Designing a minibinder against a clostridial ArsR/SmtB regulator

How do you grip a greasy surface that has charges scattered all around it? That is the problem posed by our target, a metalloregulator of the ArsR/SmtB transcription factor family from Clostridia. Its helices present leucines, isoleucines and a phenylalanine, bordered by both basic and acidic side chains. A binder has to cover the hydrocarbon while leaving those charges with either a partner or access to water.

The target sequence: MNHLLRVFKALSDETRLRVMILLKQKKLCVYEICEILDLPQSKVSKHLSKLKDLDFVSSERKEQYMYYSLKLIDPILCDLIDDIILNITKYPQIKKDKDNLLNRVNNSDIVNLDTK

Our 78-residue starting minibinder: DDDDDDDDDEATLRALRYLRNNGRASIRAFVESDDDDDDDTRSKSKRRLANLYRFAQNDPRLFRKLISLADAVLAALQ

The two are predicted to dock like this:
């Protein structure tokens, strides 16, 4: 019962939902999340702290950075997020966030090929 | 700051009761109203409903799933 209330609390803020959807797709550190979502670090850190208090994210230190991931033990939250991603054309902001994530990955090592 | 009252369980429960008890058109009318409400809990619950409605308004399956979850939460409290 308490976890369903926590699920609704997590869903009741668009920025917090954007953070969760991003972390479902890839483990990221704070500055990566800020860059992809185009949000200030103070706002992102506040929402990560709230998600940690709600027990939906975990963090680990890797080298000099703190990385965050979505806890996959809550099937209700995971199912809701997967439904959103599957229907992403109905969620313009989420689509933009995913495109930014993919552009970041694609721009690091991709050779531009002029092919027809 | 829009995020200060996220921990208010009463506002969340009030939003869930509204979601369970009302049709989509009534929820839209409530969240789009200009009512300046003196009741702090009602104002917070309206904001939470507005966020959920705006997010799910183009996805009726998600909206129906949210109603079903609200019903399950409220039934467990009784």
């Amino acid at each position: 019962m308490n976890h369903l209330l926590r699920v609704f609390k997590a869903l009741s803020d668009e920025t917090r939902l954007r953070v969760m959807i991003l972390l479902k797709q890839k483990k990221l550190c704070v500055y990566e999340i800020c860059e992809i979502l185009d949000l200030p670090q103070s706002k992102v850190s506040k929402h990560l702290s709230k998600l940690k208090d709600l027990d939906f994210v975990s963090s680990e230190r890797k080298e000099q950075y703190m990385y965050y991931s979505l806890k996959l033990i809550d099937p209700i939250l995971c199912d809701l997020i997967d439904d959103i991603i599957l229907n992403i054309t109905k969620y313009p902001q989420i689509k933009k966030d995913k495109d930014n994530l993919l552009n970041r990955v694609n721009n690091s090592d991709i050779v531009n090929l002029d092919t027809k | 700051d829009d995020d200060d009252d996220d921990d208010d369980d009463e506002a969340t429960l009030r939003a869930l009761r509204y979601l369970r008890n009302n049709g989509r058109a009534s929820i839209r009318a409530f969240v789009e109203s200009d009512d300046d409400d003196d009741d702090d809990t009602r104002s917070k619950s309206k904001r939470r409903l507005a966020n959920l409605y705006r997010f799910a308004q183009n996805d009726p399956r998600l909206f129906r799933k949210l109603i079903s979850l609200a019903d399950a939460v409220l039934a467990a409290l009784q």

All the structures and effects here come from computational prediction and assessment of the interface, and none is measured. Each candidate makes a few swaps in the template, the best binder so far, and is compared with it. The swapped residues always belong to the binder.

1. Asp7Gly with Leu69Asn: a worse binder, by prediction. In the template, Asp7, on a loop, forms a salt bridge with the target's Lys50, while Leu69 in helix 5 lies against the target's Leu4, Phe8 and Ile76. Glycine gives up the charge, and asparagine brings an amide to a surface of hydrocarbon. Either could hurt, but the candidate cannot be placed reliably on the target, so its contacts are unknown.

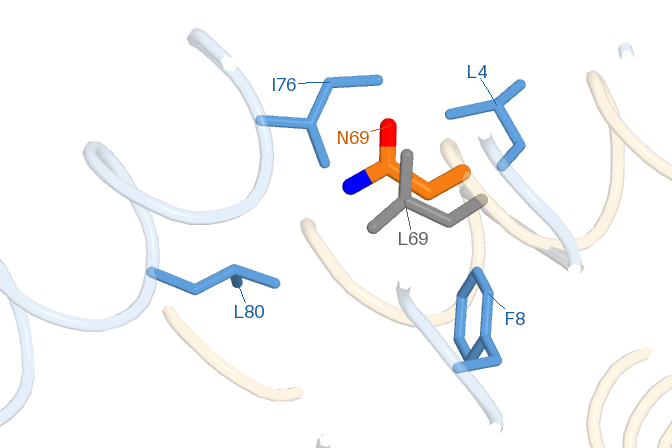
Leu69Asn beside the target's Leu4, Phe8, Ile76 and Leu80, with the old side chain gray, the new one orange and target residues blue. The close-ups each come from a single predicted structure, whose polar contacts are dashed; the text counts only contacts that most of the models share.

2. With Leu19Tyr, Arg48Val and Val73Ala, interaction with the target is predicted to be essentially unaffected. Leu19 in helix 2 only grazes the target's Phe8, and tyrosine finds no lasting partner. Valine at 48, in helix 4, still meets the target's Ser12, and alanine at 73, in helix 5, still reaches its Leu4. Smaller side chains apparently suffice at those last positions. We keep the template.

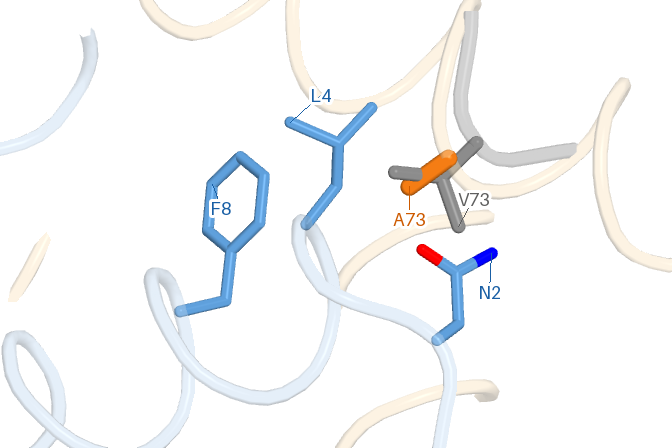
Val73Ala with the target's Asn2, Leu4 and Phe8.

3. For Leu16Gln with Ala70Arg, the computed effect on binding is unfavorable. Leu16 in helix 2 rests on the target's Phe8, and Ala70 in helix 5 brushes the same ring. The model finds no dependable arrangement for this candidate, but an amide and a bulky cation are plausibly poor replacements around a nonpolar ring.

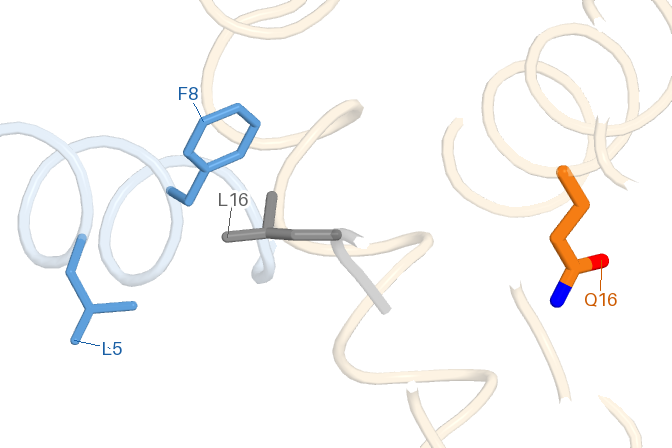
Leu16Gln, laid onto the template's pose, with the target's Leu5 and Phe8.

4. With Arg48Glu, Leu69Arg and Ala76Arg, predicted affinity seems lower than the template's. Arg48 normally touches the target's Ser12, while Ala76 in helix 5 has no regular partner. I suspect position 69, where a charge replaces the leucine covering the target's Leu4, Phe8 and Ile76, though the docking is too uncertain to confirm it.

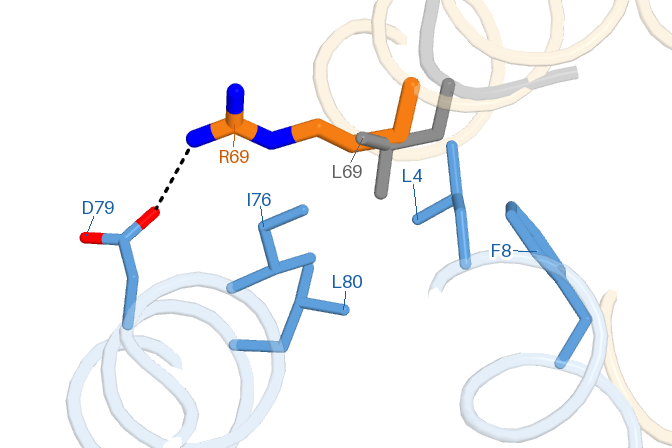
Leu69Arg amid the target's Leu4, Phe8, Ile76, Asp79 and Leu80.

5. Carrying Asp6Pro, Leu52Met and Leu69Met, the binder is expected to track the template closely. Proline in helix 1 gives up the salt bridge to the target's Arg16. Met52 in helix 4 keeps the target's Phe8 but loses Leu11, and Met69 keeps the target's Phe8 and Ile76 while trading Leu4 for Leu80. Methionine is flexible and nonpolar, which probably lets it stand in for leucine. The template stays.

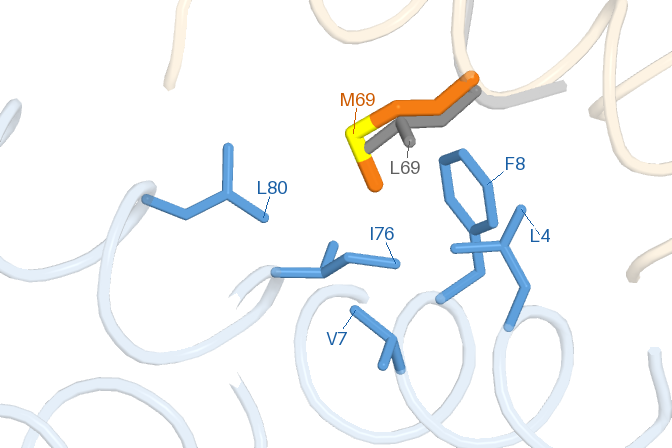
Leu69Met among the target's Leu4, Val7, Phe8, Ile76 and Leu80.

6. We examine Asp4Glu, Leu16Arg and Asn58Asp, and the modelled result is a loss in binding relative to the template. Asp4 in helix 1 and Asn58 on a loop only skim the target's Lys46 and Lys90, respectively. The sharpest chemical change is arginine in place of the leucine on the target's Phe8. That makes it a reasonable suspect, although no trustworthy complex emerges.

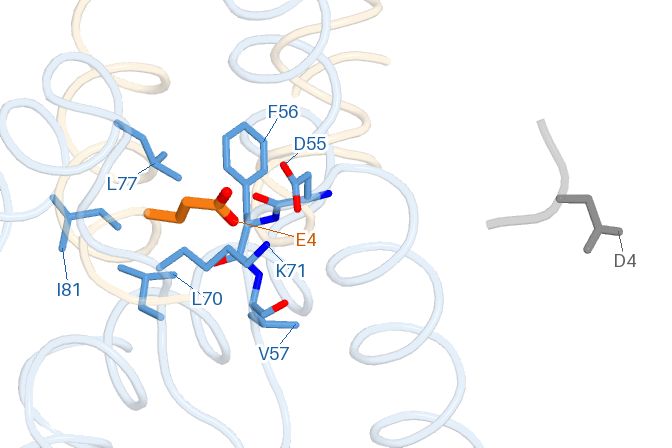
Asp4Glu, superimposed on the template's pose, with the target's Asp55, Phe56, Val57, Leu70, Lys71, Leu77 and Ile81.

7. Arg48Gly with Asn51Glu: no real change in predicted binding. Glycine all but lets go of the target's Ser12. Asn51 in helix 4 hydrogen-bonds to that serine's backbone, whereas glutamate loses the bond and sits near the target's acidic Asp13 and Glu14. You might expect a penalty, and the contacts don't explain its absence. Again we keep the template.

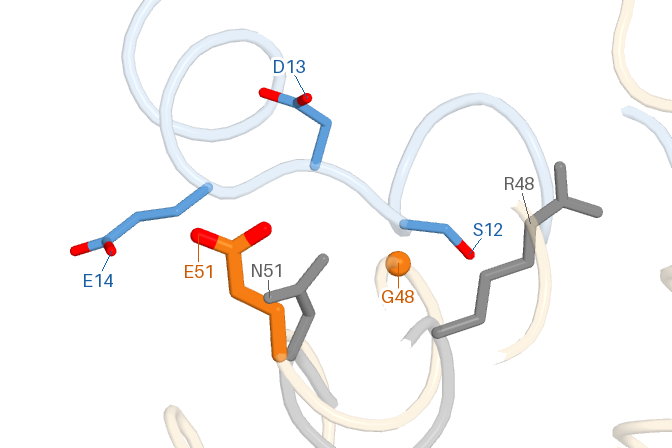
Asn51Glu and Arg48Gly by the target's Ser12, Asp13 and Glu14.

8. Under Asp9Trp, Arg48Thr and Val73Trp, interaction with the target is computed to be disfavored. Asp9 in helix 2 pairs with the target's Lys9, a salt bridge tryptophan cannot make, and the other tryptophan may be too large for valine's place against the target's Leu4. Threonine near the target's Ser12 seems less suspect, given the tolerance for valine and glycine there. The binding geometry remains unresolved.

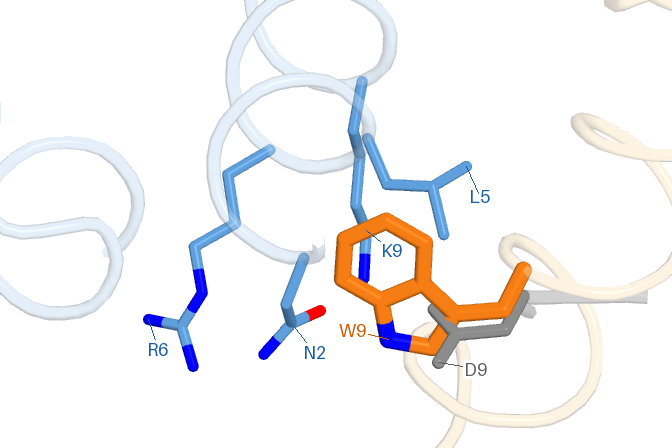
Asp9Trp near the target's Asn2, Leu5, Arg6 and Lys9.

9. The predicted effect of Asp7His, Asp9Ala and Leu16Tyr on binding is unfavorable. This removes the carboxylates paired with the target's Lys50 and Lys9, and puts a larger, hydroxyl-bearing ring at the position facing its Phe8. Without a credible model of the complex, we cannot separate lost attraction from crowding.

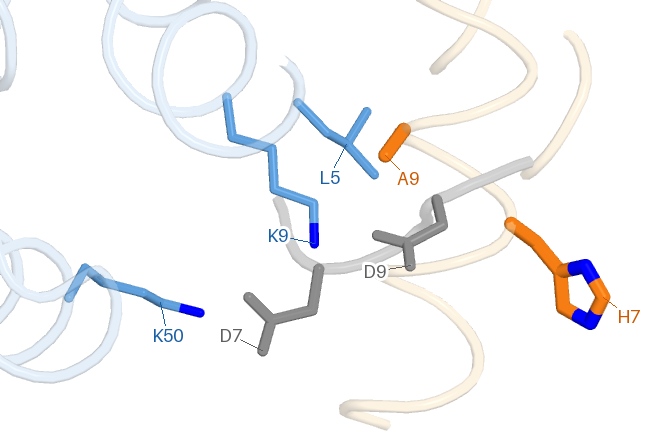
Asp9Ala and Asp7His, overlaid on the template's pose, with the target's Leu5, Lys9 and Lys50.

10. Leu13Phe, Leu52Val and Phe55Asp appear, in the model, to lower affinity. Leu13 in helix 2 is marginal, just reaching the target's Leu5. In helix 4, however, Leu52 covers the target's Phe8 and Leu11, and Phe55 nestles among its Leu17, Ile84, Tyr91 and Ile94. Shortening one and charging the other would plausibly spoil that packing, though the candidate's position is uncertain.

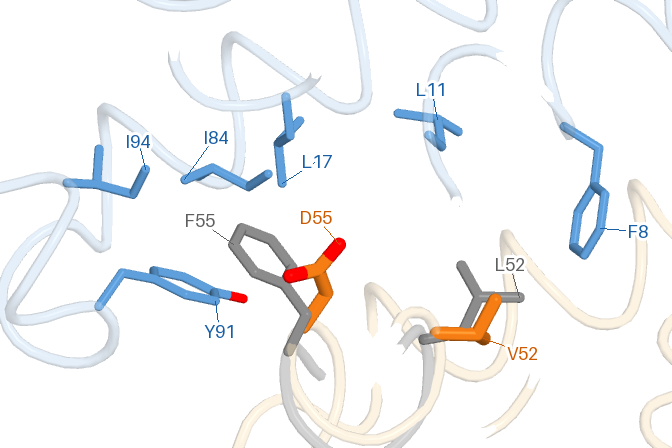
Phe55Asp and Leu52Val with the target's Phe8, Leu11, Leu17, Ile84, Tyr91 and Ile94.

11. With Asp7Tyr, Thr12Glu and Leu69Lys included, the binder is expected to underperform the template by a wide margin. The acid facing the target's Lys50 disappears. Charges also replace Thr12, which sits in helix 2 against the target's Leu5 and Lys9, and Leu69 on the nonpolar patch. No convincing complex forms in the model; the cost of stripping water from those charges is one possible reason.

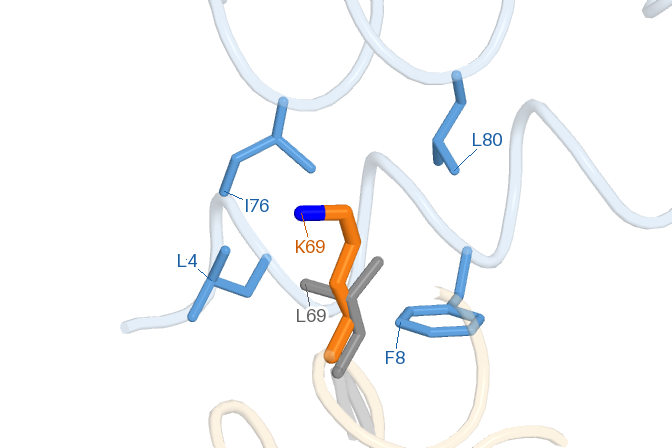
Leu69Lys facing the target's Leu4, Phe8, Ile76 and Leu80.

12. For Asp6Ile, Asp59Asn and Val73Ile, the computed binding comes out at rough parity with the template. Isoleucine at 6 abandons the target's Arg16, while at 73 it adds the target's Leu5 to Leu4. On the loop, Asn59 keeps aspartate's hydrogen bond to the target's Tyr91 but loses the salt bridge to Lys90. Elsewhere, the binder's Arg54 pairs with the target's Glu14, and its Asp7 releases the target's Lys50. Gains and losses may cancel, and the template stands.

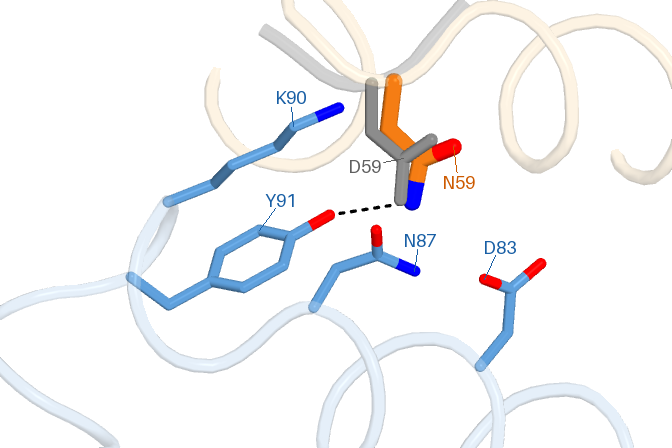
Asp59Asn beside the target's Asp83, Asn87, Lys90 and Tyr91.

13. Asp9Pro with Leu69Glu: a worse binder, according to the prediction. Proline removes the salt bridge to the target's Lys9 and may disturb helix 2, while glutamate offers a carboxylate to the target's Leu4, Phe8 and Ile76. We have no reliable pose, but every polar replacement at 69 so far belongs to a losing candidate, which suggests that it needs hydrocarbon.

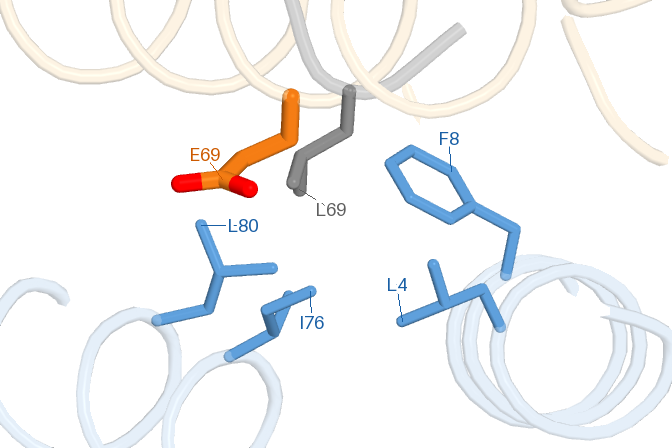
Leu69Glu with the target's Leu4, Phe8, Ile76 and Leu80.

14. With Leu16Val, Phe55Met and Asn58Asp, interaction with the target is predicted to be strongly favored. Valine maintains contact with the target's Phe8. Methionine retains the target's Leu17 and Tyr91 but drops Ile84 and Ile94, and Asp58, like asparagine, hardly reaches its Lys90. Meanwhile, the binder's Arg48 gains a hydrogen bond to the target's Ser12, and Arg54 in helix 4 a salt bridge to the target's Glu14. Slimmer nonpolar side chains may let the helices settle better, but no single swap can take the credit. This candidate becomes the template.

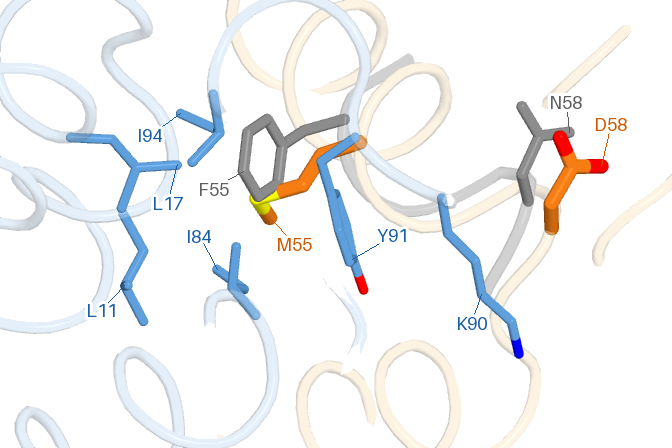
Phe55Met and Asn58Asp with the target's Leu11, Leu17, Ile84, Lys90, Tyr91 and Ile94.

15. For Thr12Gln with Val73Ile, the modelled effect on binding is unfavorable. Glutamine keeps the target's Phe8 and Lys9, loses Leu5 and hydrogen-bonds to Ser12. Isoleucine adds the target's Phe8 to Leu4 and Leu5. But the binder's Leu19 leaves that ring, and its Asp6 loses contact with the target's Lys9 and Lys50. The larger side chains may make local gains at the expense of the overall fit.

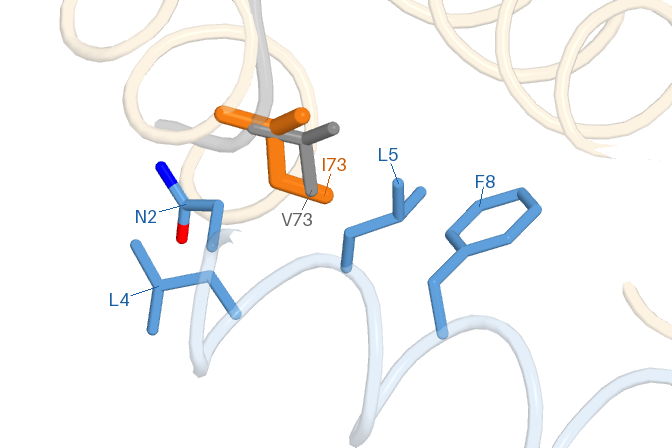
Val73Ile against the target's Asn2, Leu4, Leu5 and Phe8.

16. With Asp59Asn and Ala75Arg, predicted affinity seems far higher than the template's. Asparagine preserves the hydrogen bond to the target's Tyr91 while shedding the packing against that residue and Lys90. Position 75, in helix 5, has no steady partner before or after. The binder's Arg48 loses its hydrogen bond, but Met55 now reaches the target's Leu11 and Ile84 and bonds through the backbone with Tyr91. Perhaps a neutral loop sits more comfortably near the target's Asp83. Still, Asp59Asn brought no net gain in candidate 12, with other companions, so credit stays with the pair. We carry both forward into the new template.

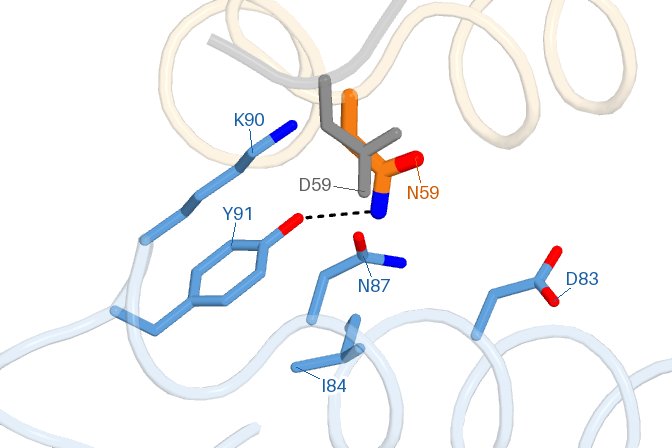
Asp59Asn with the target's Asp83, Ile84, Asn87, Lys90 and Tyr91.

17. Given Asp3Asn, Leu62Phe and Val73Ile, the binder is expected to fall far short of the template. Asparagine in helix 1 forfeits the salt bridge to the target's Lys46 and the backbone hydrogen bond with its Lys50. In helix 5, Phe62 adds the target's Asp83 to Leu80 and Ile84, and Ile73 adds its Leu5. Yet the binder's Met55 loses the target's Leu11 and Ile84. Extra bulk may displace that methionine, compounding the lost charge pair.

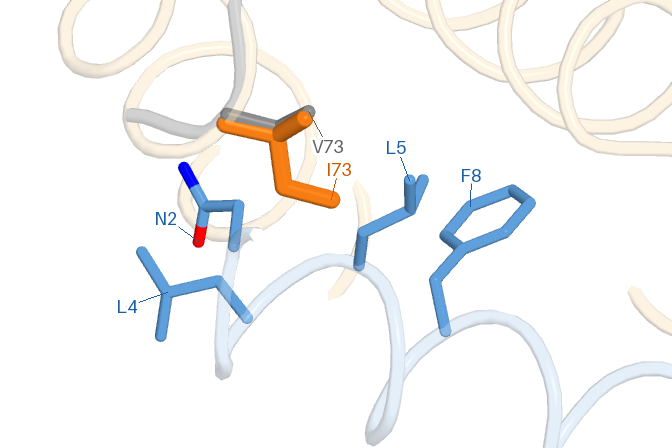
Val73Ile beside the target's Asn2, Leu4, Leu5 and Phe8.

18. We test Thr12Ser, Arg54Lys and Met55Lys, and the computed result is a loss in binding against the template. Serine only faintly touches the target's Leu5, Phe8 and Lys9, which threonine, with its extra methyl, covers. Lys54 gives up the salt bridge to the target's Glu14. Lys55 takes it over and keeps the target's Leu17, but leaves Leu11 and Ile84 for Tyr91 and Ile94. The binder's Leu69 also slips off the target's Ile76 and Leu80. A relocated salt bridge apparently cannot make up for the altered packing.

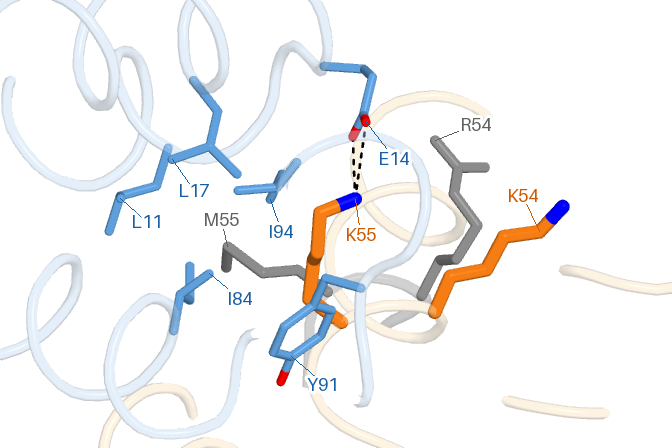
Met55Lys and Arg54Lys with the target's Leu11, Glu14, Leu17, Ile84, Tyr91 and Ile94.

19. Arg48Gln, Asn59Asp and Ala76Val: a much worse binder, as modelled. Glutamine still meets the target's Ser12, and position 76 stays peripheral, brushing the target's Leu4 instead of Asn2. Aspartate keeps the hydrogen bond to the target's Tyr91 and regains packing on it and Lys90, but lies close to the like-charged Asp83. The binder's Met55 again loses the target's Leu11 and Ile84. This mirrors candidate 16 and supports a neutral residue at 59, though the accompanying swaps leave room for doubt.

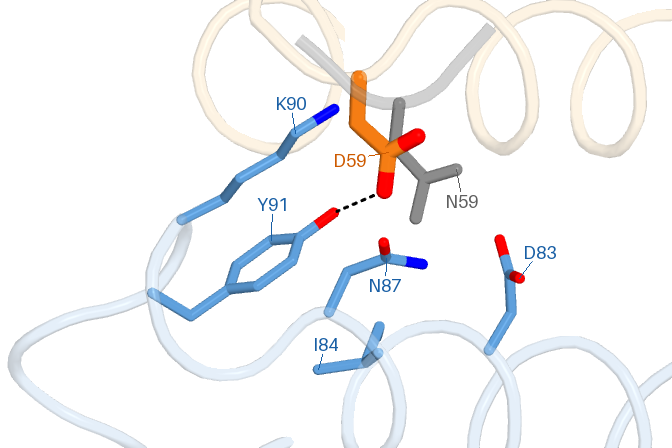
Asn59Asp near the target's Asp83, Ile84, Asn87, Lys90 and Tyr91.

Our best design, then, is candidate 16, carrying Leu16Val, Phe55Met, Asn58Asp, Asp59Asn and Ala75Arg. Its interface is modelled with confidence, and it is predicted to bind far better than the start.

Its sequence: DDDDDDDDDEATLRAVRYLRNNGRASIRAFVESDDDDDDDTRSKSKRRLANLYRMAQDNPRLFRKLISLADAVLRALQ

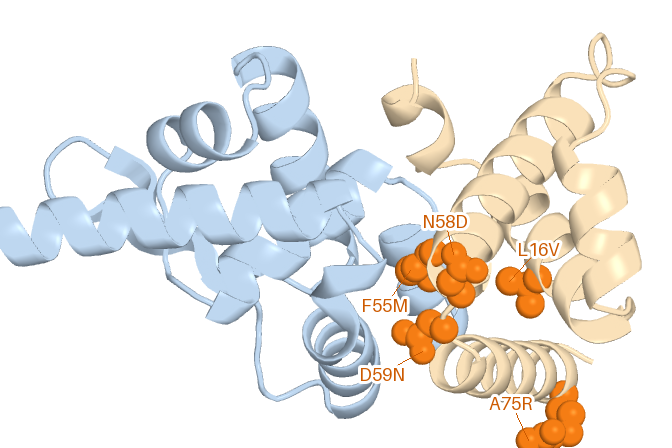
The whole final complex, with the target pale blue, the binder pale orange and side chains that differ from the start shown as orange spheres.

So what does this target want? The predictions favor nonpolar side chains of moderate size around its Phe8, supplied by the binder's Val16, Leu19, Leu52, Leu69, Ala70 and Val73, with Thr12 alongside. They also favor covering the target's Leu11, Leu17 and Ile84 with a flexible methionine at binder position 55, and its Leu80 and Ile84 with leucine at 62.

Around that core, the favored design matches charges. The binder's Asp3, Asp6 and Asp9 meet the target's Lys46, Arg16 and Lys9, while its Arg54 faces the target's Glu14 and its Lys65 the target's Asp79 and Asp83. On the loop, the predictions lean toward a neutral asparagine at 59, hydrogen-bonded to the target's Tyr91. Binder positions 6, 48 and 51 look comparatively forgiving.

Since the swaps always come in groups, the warnings are inferences too. The predictions favor keeping polar or charged side chains away from binder positions 16, 55 and 69, and avoiding extra bulk at 12, 62 and 73, where a new contact can come with the loss of others elsewhere.